The target was the bacterial large ribosomal subunit protein uL18.

Target sequence: MVNKKSRAEVRMKKHRRMRNRFSGTAERPRLAVFRSNNHMYAQVIDDTVGNTIVSASTLQKDVKAELEKTNNVDAAAHLGTVIAKRALEKGITTVVFDRGGYIYQGKIKALADAAREAGLDF

Starting minibinder sequence: SYEEDMVMNFAFRLMESRRQFKDLYKYFSDDEDVADDLREIRRKIRELSRLFKIIRYKVDKDIEKGLEKNMNDMSKVLNKIKRLYKDLVKKIQ

Modelled complex:
Amino acid sequence: MVNKKSRAEVRMKKHRRMRNRFSGTAERPRLAVFRSNNHMYAQVIDDTVGNTIVSASTLQKDVKAELEKTNNVDAAAHLGTVIAKRALEKGITTVVFDRGGYIYQGKIKALADAAREAGLDF
Amino acid sequence: SYEEDMVMNFAFRLMESRRQFKDLYKYFSDDEDVADDLREIRRKIRELSRLFKIIRYKVDKDIEKGLEKNMNDMSKVLNKIKRLYKDLVKKIQ
């Protein structure tokens, strides 16, 4: 006999899987990344209160001034360094990395590697 | 600046809306009870995407004309999506 789950049971299991996406805390906040066509964005967020502790983007004038292009691997690495330094200035040393559904390679990896080199632990 | 901070905030709220939609679509796209809700959320995400592009462009180019209205419109659509997600979640509990 084939075991069949009720519609309600199936829905509950599906909903439960979705809940695990937002794991940042005050002690170990979430480093999240986002890419648009011409810019990259990073934030360190405490998900327990929905509070962004620090953020950085290649759109910011002080970040953009250090770059020839805002959308290549070098820009991603620079942004990783910037967000890590801003987090450290706020006393944040340990984060949970959230690659945002992007593949961990290229720009995303460059950002993460630079953030680690600048002193963030994850 | 304030405007740069708002663009970053909008970017992450747009990203989180897209991710939540992707997850809901993955698991519930064949659920007739929420099909209309998913279509409405997708329409609103497209509206968010359009507004974000405009706001990002204006902030990147230091254009003030119409920016406050664009940001207010973006906030209104984000609030509507939050309600739509809340309502959808009630249906699947």
């Amino acid at each position: 006999m084939v075991n069949k789950k009720s519609r309600a049971e199936v829905r509950m299991k599906k909903h439960r899987r979705m809940r695990n996406r937002f794991s940042g805390t005050a002690e170990r906040p979430r480093l999240a990344v986002f890419r648009s066509n011409n810019h990259m964005y990073a934030q360190v967020i405490d998900d327990t209160v929905g509070n962004t502790i620090v953020s950085a983007s290649t759109l910011q004038k002080d970040v953009k001034a250090e770059l020839e292009k805002t959308n290549n691997v070098d820009a991603a690495a620079h942004l990783g360094t910037v967000i890590a330094k801003r987090a450290l200035e706020k006393g944040i040393t340990t984060v949970v990395f959230d690659r945002g559904g992007y593949i961990y390679q290229g720009k995303i990896k460059a950002l993460a590697d630079a953030a680690r080199e600048a002193g963030l632990d994850f | 600046s304030y405007e740069e901070d708002m663009v970053m905030n909008f970017a992450f709220r747009l990203m989180e809306s897209r991710r939540q939609f992707k997850d809901l679509y993955k698991y519930f796209s064949d659920d007739e009870d929420v099909a209309d809700d998913l279509r409405e959320i997708r329409r609103k995400i497209r509206e968010l995407s359009r507004l974000f592009k405009i706001i990002r462009y204006k902030v990147d180019k230091d254009i003030e004309k119409g920016l406050e209205k664009n940001m207010n419109d973006m906030s209104k659509v984000l609030n509507k999506i939050k309600r739509l997600y809340k309502d959808l979640v009630k249906k699947i509990q």

Nothing here was measured; every structure and every effect on binding was predicted.

## Trial 1: Y27W

In silico, the Y27W variant's affinity declined sharply relative to the starting design, the first incumbent. On binder helix 1, Y27 had lain against target K14, R17 and M18 and made a backbone hydrogen bond to K14. With the larger tryptophan, the binder could not be placed reliably on the target, so there were no new contacts to explain the decline. Y27 was retained.

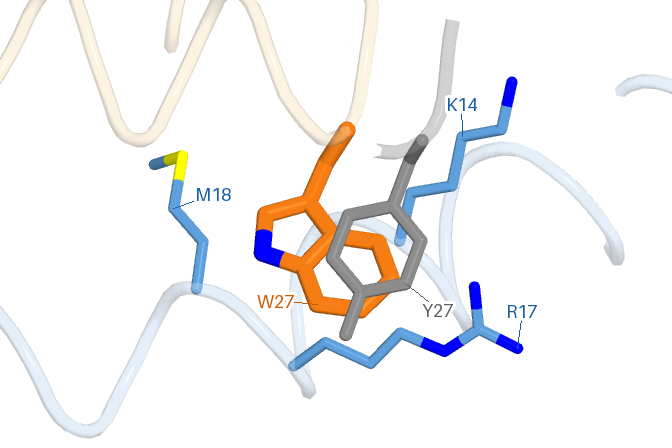
Y27W near target K14, R17 and M18, with the old side chain in gray, the new one in orange and target residues in blue. These views use one predicted model apiece and draw its polar contacts as dashes; some don't hold up in repeat predictions, and the text doesn't count them.

## Trial 2: I92L

In terms of predicted binding, I92L left the binder on par with the incumbent. Isoleucine at this helix 3 position rested against target R11 and H15, and leucine did the same. The two hydrophobic isomers appeared interchangeable here, and the mutation was not adopted.

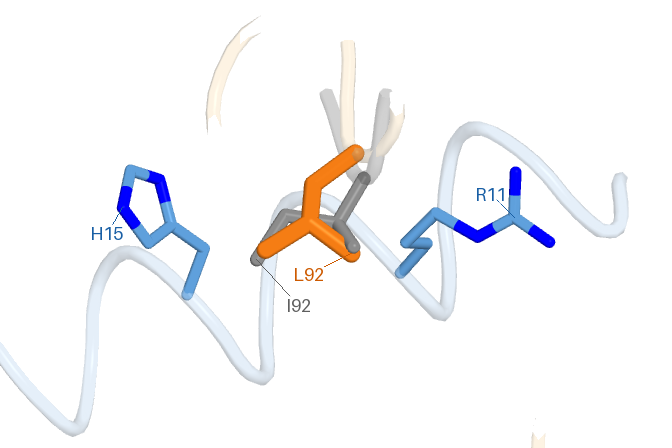
I92L beside target R11 and H15.

## Trial 3: Y27I

Carrying Y27I, the design was predicted to be a much weaker binder than the incumbent. Isoleucine still touched target K14, R17 and M18, but the backbone hydrogen bond disappeared and the binder shifted. Binder F12, E16 and R19 gained contacts with target S55, F34 and V33, respectively, while binder E4 and V7 lost their hold on the target's L59 to K61 stretch. The cost may have come from this repositioning more than from the local change. The starting design remained the incumbent.

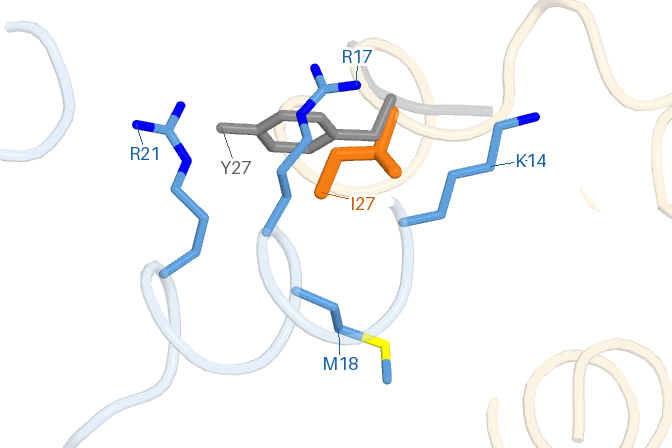
Y27I with target K14, R17, M18 and R21, the old binder superimposed on the new pose.

## Trial 4: D5L+R56Y

Taken as a whole, the D5L+R56Y variant was expected to bind more tightly than the incumbent. Binder position 5, on helix 1, only grazed the target, at Q60 before and S55 afterward. On helix 2, R56 had touched and hydrogen-bonded to target S36; tyrosine gave up that bond but lay against both S36 and H39.

Broader packing and the removal of a positive charge facing a basic protein may have helped, although neither mutation was tested separately. Both were carried forward in the new incumbent.

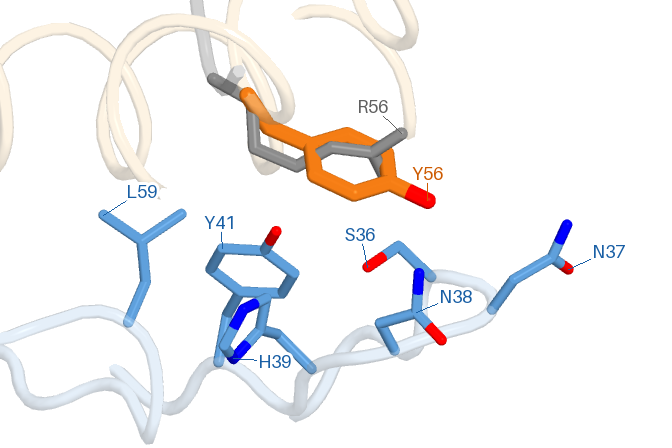
R56Y among target S36, N37, N38, H39, Y41 and L59.

## Trial 5: Y27D+F52W

As far as modelled binding went, Y27D+F52W was detrimental. Binder D27 kept the contacts with target K14 and formed a salt bridge with R17, but no longer reached M18. On binder helix 2, F52 had nestled against target F34 and Y41. Tryptophan kept both partners and added S36, while binder Y56 lost S36 and binder A11 lost Y41. The larger ring may have crowded its neighbors, but either mutation could have been responsible. Neither was kept.

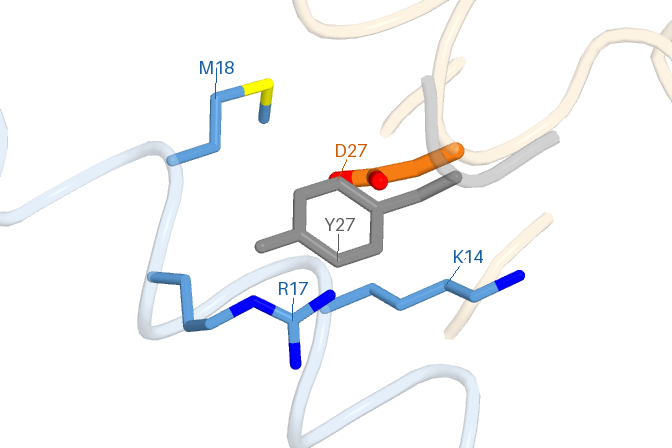
Y27D beside target K14, R17 and M18.

## Trial 6: F52L

Here F52L was examined, and predicted binding was greatly diminished. Whereas phenylalanine had met the rings of target F34 and Y41, leucine made no lasting contact with the target, and binder Y56 also parted from target H39. Hydrophobicity alone seemed insufficient at a position that probably needed the reach and flat face of an aromatic ring. The incumbent stood.

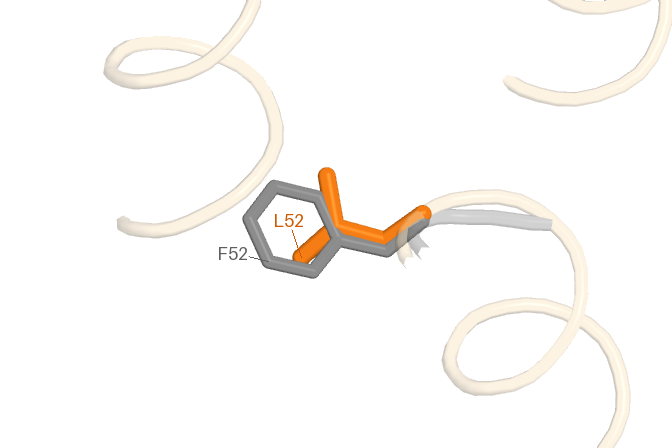
F52L with the old binder superimposed on the new pose and no target residue near enough to be drawn.

## Trial 7: F52T

The computed affinity of the F52T variant fell far below the incumbent's. Small, polar threonine likewise failed to engage target F34 and Y41. Farther away, binder V7 lost target Y41, and binder E4 lost target Q60 and K61. Together with the leucine result, this suggested that the phenyl ring helped to seat the binder on the target's aromatic patch. F52 was retained.

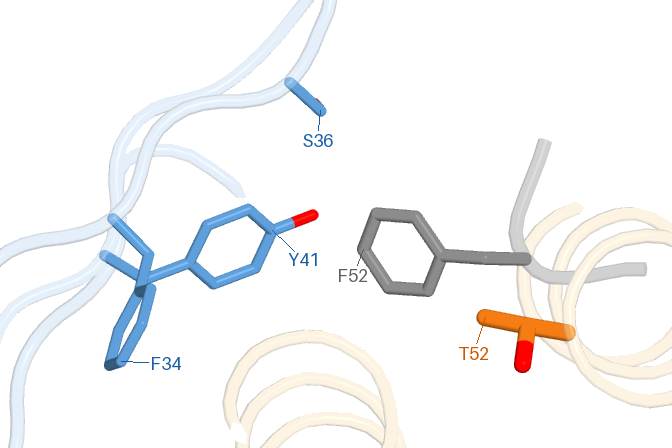
F52T with target F34, S36 and Y41.

## Trial 8: Y85E

For binding the target, Y85E was predicted to make the design far inferior to the incumbent. Y85, on binder helix 3, had no consistent target partner, whereas glutamate hydrogen-bonded to target H15 and touched M18. Packing also changed along binder helix 1, where F12 gained target S55 but lost A32 and V33. The tyrosine may have supported the binder's own helical arrangement, a role that new target contacts could not replace. The mutation was discarded.

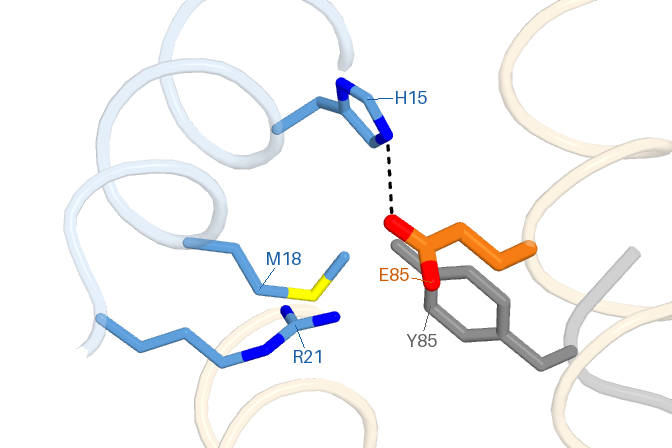
Y85E with target H15, M18 and R21, the old binder superimposed on the new pose.

## Trial 9: E16F

With E16F, the design was modelled as a far weaker binder than the incumbent. E16, on binder helix 1, had formed a salt bridge with target R21. The variant yielded no dependable binding arrangement, so the cause was uncertain, though replacing an arginine's charge partner with a bulky nonpolar ring was plausibly unfavorable. E16 stayed.

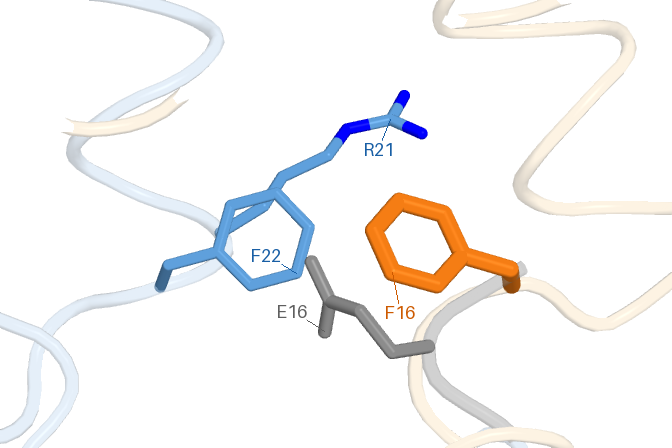
E16F near target R21 and F22.

## Trial 10: M8I

Taken alone, M8I was predicted to give tighter binding than the incumbent's. On binder helix 1, methionine and isoleucine contacted the same target residues: S55, A56 and S57 on a strand, and Q60 in the following loop. The contacts therefore did not explain the gain. One possibility was that the branched, less flexible isoleucine gave up less freedom on binding. The variant became the incumbent.

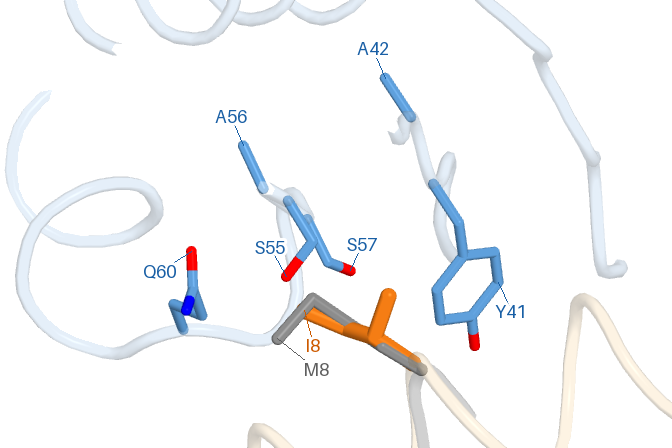
M8I among target Y41, A42, S55, A56, S57 and Q60.

## Trial 11: Y56E

As far as predicted binding was concerned, Y56E was beneficial. Binder Y56 had leaned on target S36, H39 and L59. Glutamate stayed against H39 and formed hydrogen bonds with S36 and Y41, while binder V7 gained target L59 and binder I8 gained target Y41. A carboxylate can accept hydrogen bonds from both serine and tyrosine hydroxyls, which probably suited this polar edge of the aromatic patch. E56 was carried forward.

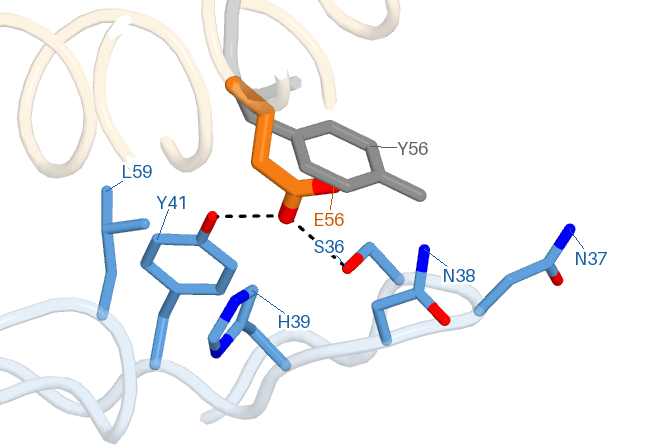
Y56E among target S36, N37, N38, H39, Y41 and L59.

## Trial 12: V7L

When V7L was examined, computed binding was essentially unaffected. Valine on binder helix 1 already touched target Y41 and L59, and the longer leucine found no further partner. Its extra carbon apparently offered little, and the incumbent kept V7.

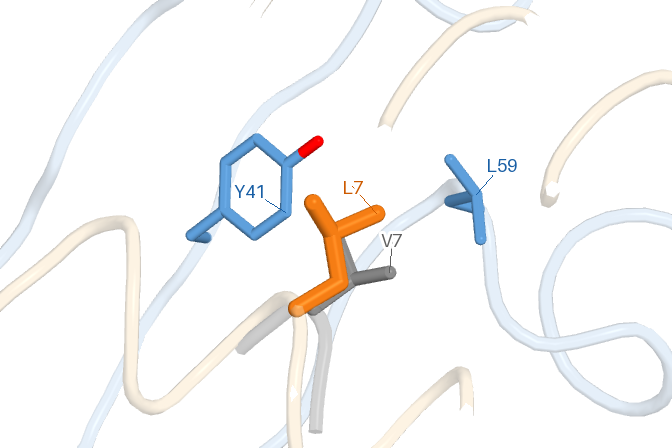
V7L beside target Y41 and L59.

## Trial 13: F12T+Y27W

In silico, the affinity of F12T+Y27W declined relative to the incumbent. F12, on binder helix 1, had spanned two target strands, covering A32, V33 and F34 on one and Y41, A42 and Q43 on the other. Threonine reached only Q43, albeit with a hydrogen bond. Binder W27 preserved the tyrosine's contacts in this model. Lost packing across the sheet was a plausible cause, but Y27W had fared badly alone and could have contributed. Both mutations were dropped.

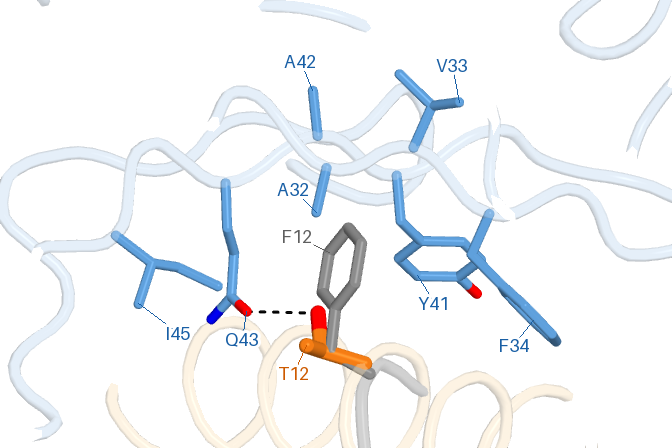
F12T facing target A32, V33, F34, Y41, A42 and Q43.

## Trial 14: Y27G+I92L

In terms of expected binding, Y27G+I92L put the binder about level with the incumbent. Glycine kept the backbone hydrogen bond to target K14 but lost all the tyrosine's packing, and binder D30 lost its salt bridge to K14. Binder L92 kept target R11 and H15 and added a backbone hydrogen bond to R11, while binder V89 gained H15. Either those gains offset the losses or the ring at position 27 was dispensable in this background. The incumbent was unchanged.

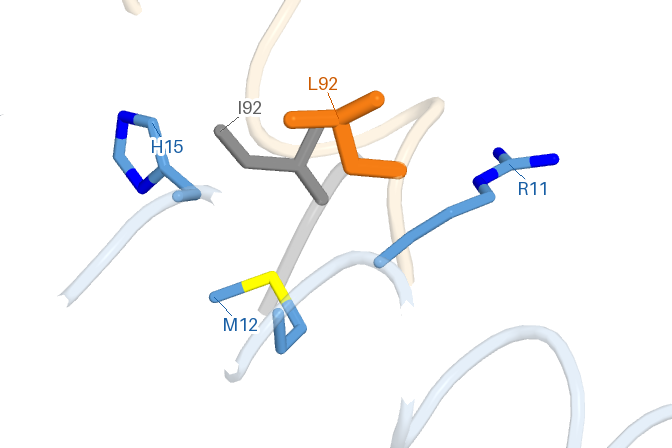
I92L with target R11, M12 and H15.

## Trial 15: F12V+Y27A

Carrying F12V+Y27A, the design was predicted to be a weaker binder than the incumbent. Binder V12, like threonine before it, touched only target Q43. Binder A27 held on to target K14 but not R17 or M18. Since glycine had been tolerated at position 27 in the previous pairing, the loss of the F12 ring was the likelier cause, although it was not isolated. The pair was rejected.

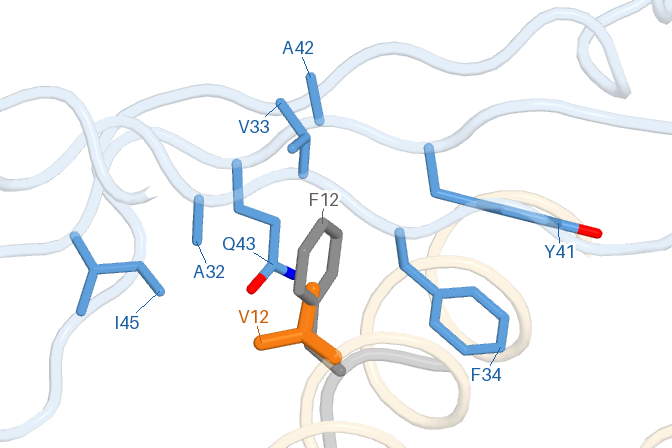
F12V facing target A32, V33, F34, Y41, A42 and Q43.

## Trial 16: F28W+V59Y

Taken together, F28W+V59Y was expected to give looser binding than the incumbent's. On binder helix 1, W28 added target H15 to the phenylalanine's partners R11, K14 and M18. On helix 2, binder Y59 kept the valine's contact with target L59 and also reached K61. However, binder E4 lost its salt bridge to K61, and binder V7 and I8 lost target Y41 and A56, respectively. Added bulk at one or both sites may have disturbed the existing fit. Neither mutation was adopted.

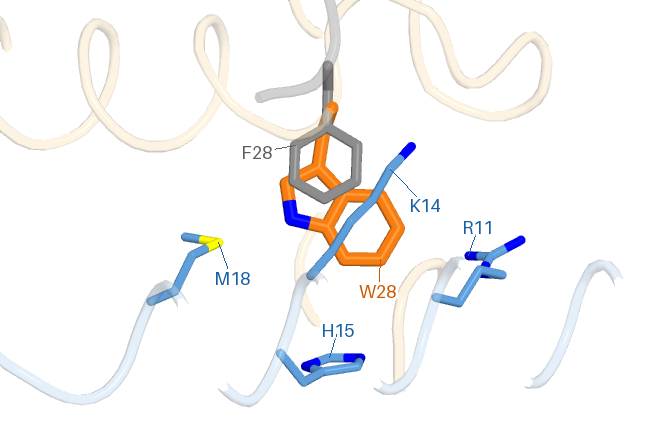
F28W beside target R11, K14, H15 and M18.

## Trial 17: E32D

As far as computed binding went, E32D was neutral. The glutamate, in the loop after binder helix 1, had no persistent target contact, and aspartate only brushed target R7. Shortening a peripheral side chain while preserving its charge seemed to matter little. E32 was retained.

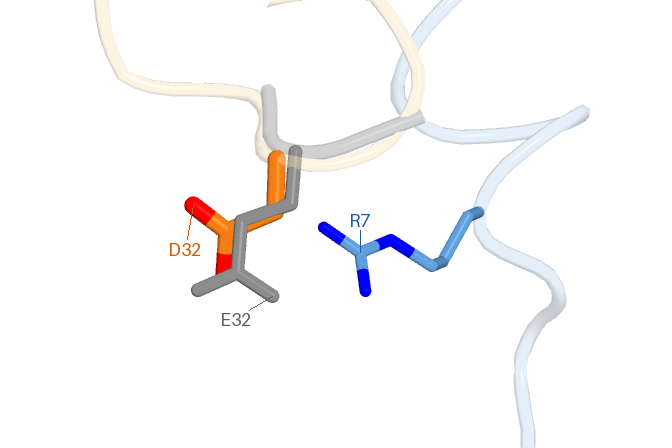
E32D near target R7.

## Trial 18: Y27I+Q93K

Here Y27I+Q93K was examined, and predicted binding was about the same as the incumbent's. Binder I27 touched only target K14, and K93, at the binder's C terminus, lost the glutamine's contact with target H15. Salt bridges from binder D30 and D31 to target K14 and R11 also disappeared. The contacts did not explain why these losses were tolerated. Given the heavy cost of Y27I in the starting design, its effect apparently depended on the surrounding sequence. The incumbent stood.

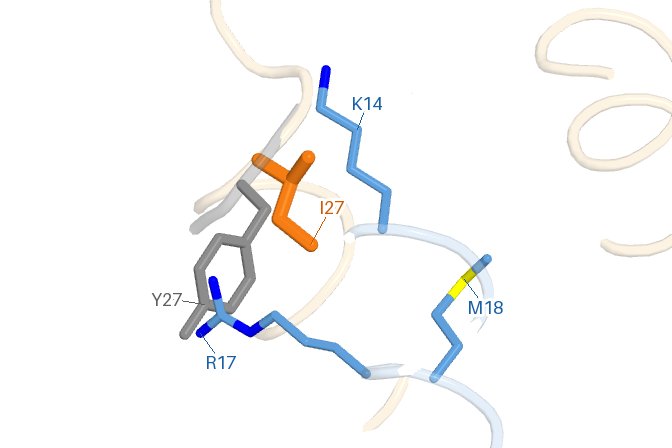
Y27I beside target K14, R17 and M18.

## The best design and what the predictions favored

The best design carried D5L+M8I+R56E relative to the start. It was predicted to bind far better than the starting design, and its interface was modelled with confidence.

Final sequence: SYEELMVINFAFRLMESRRQFKDLYKYFSDDEDVADDLREIRRKIRELSRLFKIIEYKVDKDIEKGLEKNMNDMSKVLNKIKRLYKDLVKKIQ

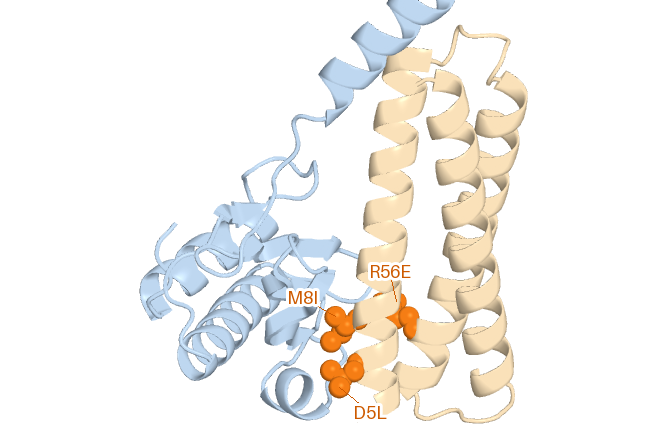
The final complex, with the target in pale blue, the binder in pale orange and the side chains that differ from the start as orange spheres.

The predictions favored a hydrophobic center built around target F34 and Y41, with phenylalanine at binder positions 12 and 52. Beside it, isoleucine at position 8 suited the target's S55 to S57 strand, and either valine or leucine served at position 7. At position 56, the preferred residue was a glutamate hydrogen-bonded to target S36 and Y41. Binder L5 was part of the best design, but its own contribution remained unknown.

Around this center, the favored design met the target's basic residues with acidic side chains: binder E4 and D62 paired with target K61, D60 with K64, D23 with R21, D30 with K14, and D31 and D33 with R11. Binder L24, Y27, F28 and I92 covered the target helix running through R11 to M18. Position 92 accepted leucine, whereas position 27 tolerated replacement only in some combinations, leaving tyrosine the safest choice.

The predictions argued against smaller side chains at binder position 52 and, on evidence from paired mutations, at position 12. They also disfavored phenylalanine in place of E16 and glutamate in place of Y85. Every variant that introduced tryptophan, at position 27, 28 or 52, fared worse, alone or in a pair, even when the larger ring touched more of the target.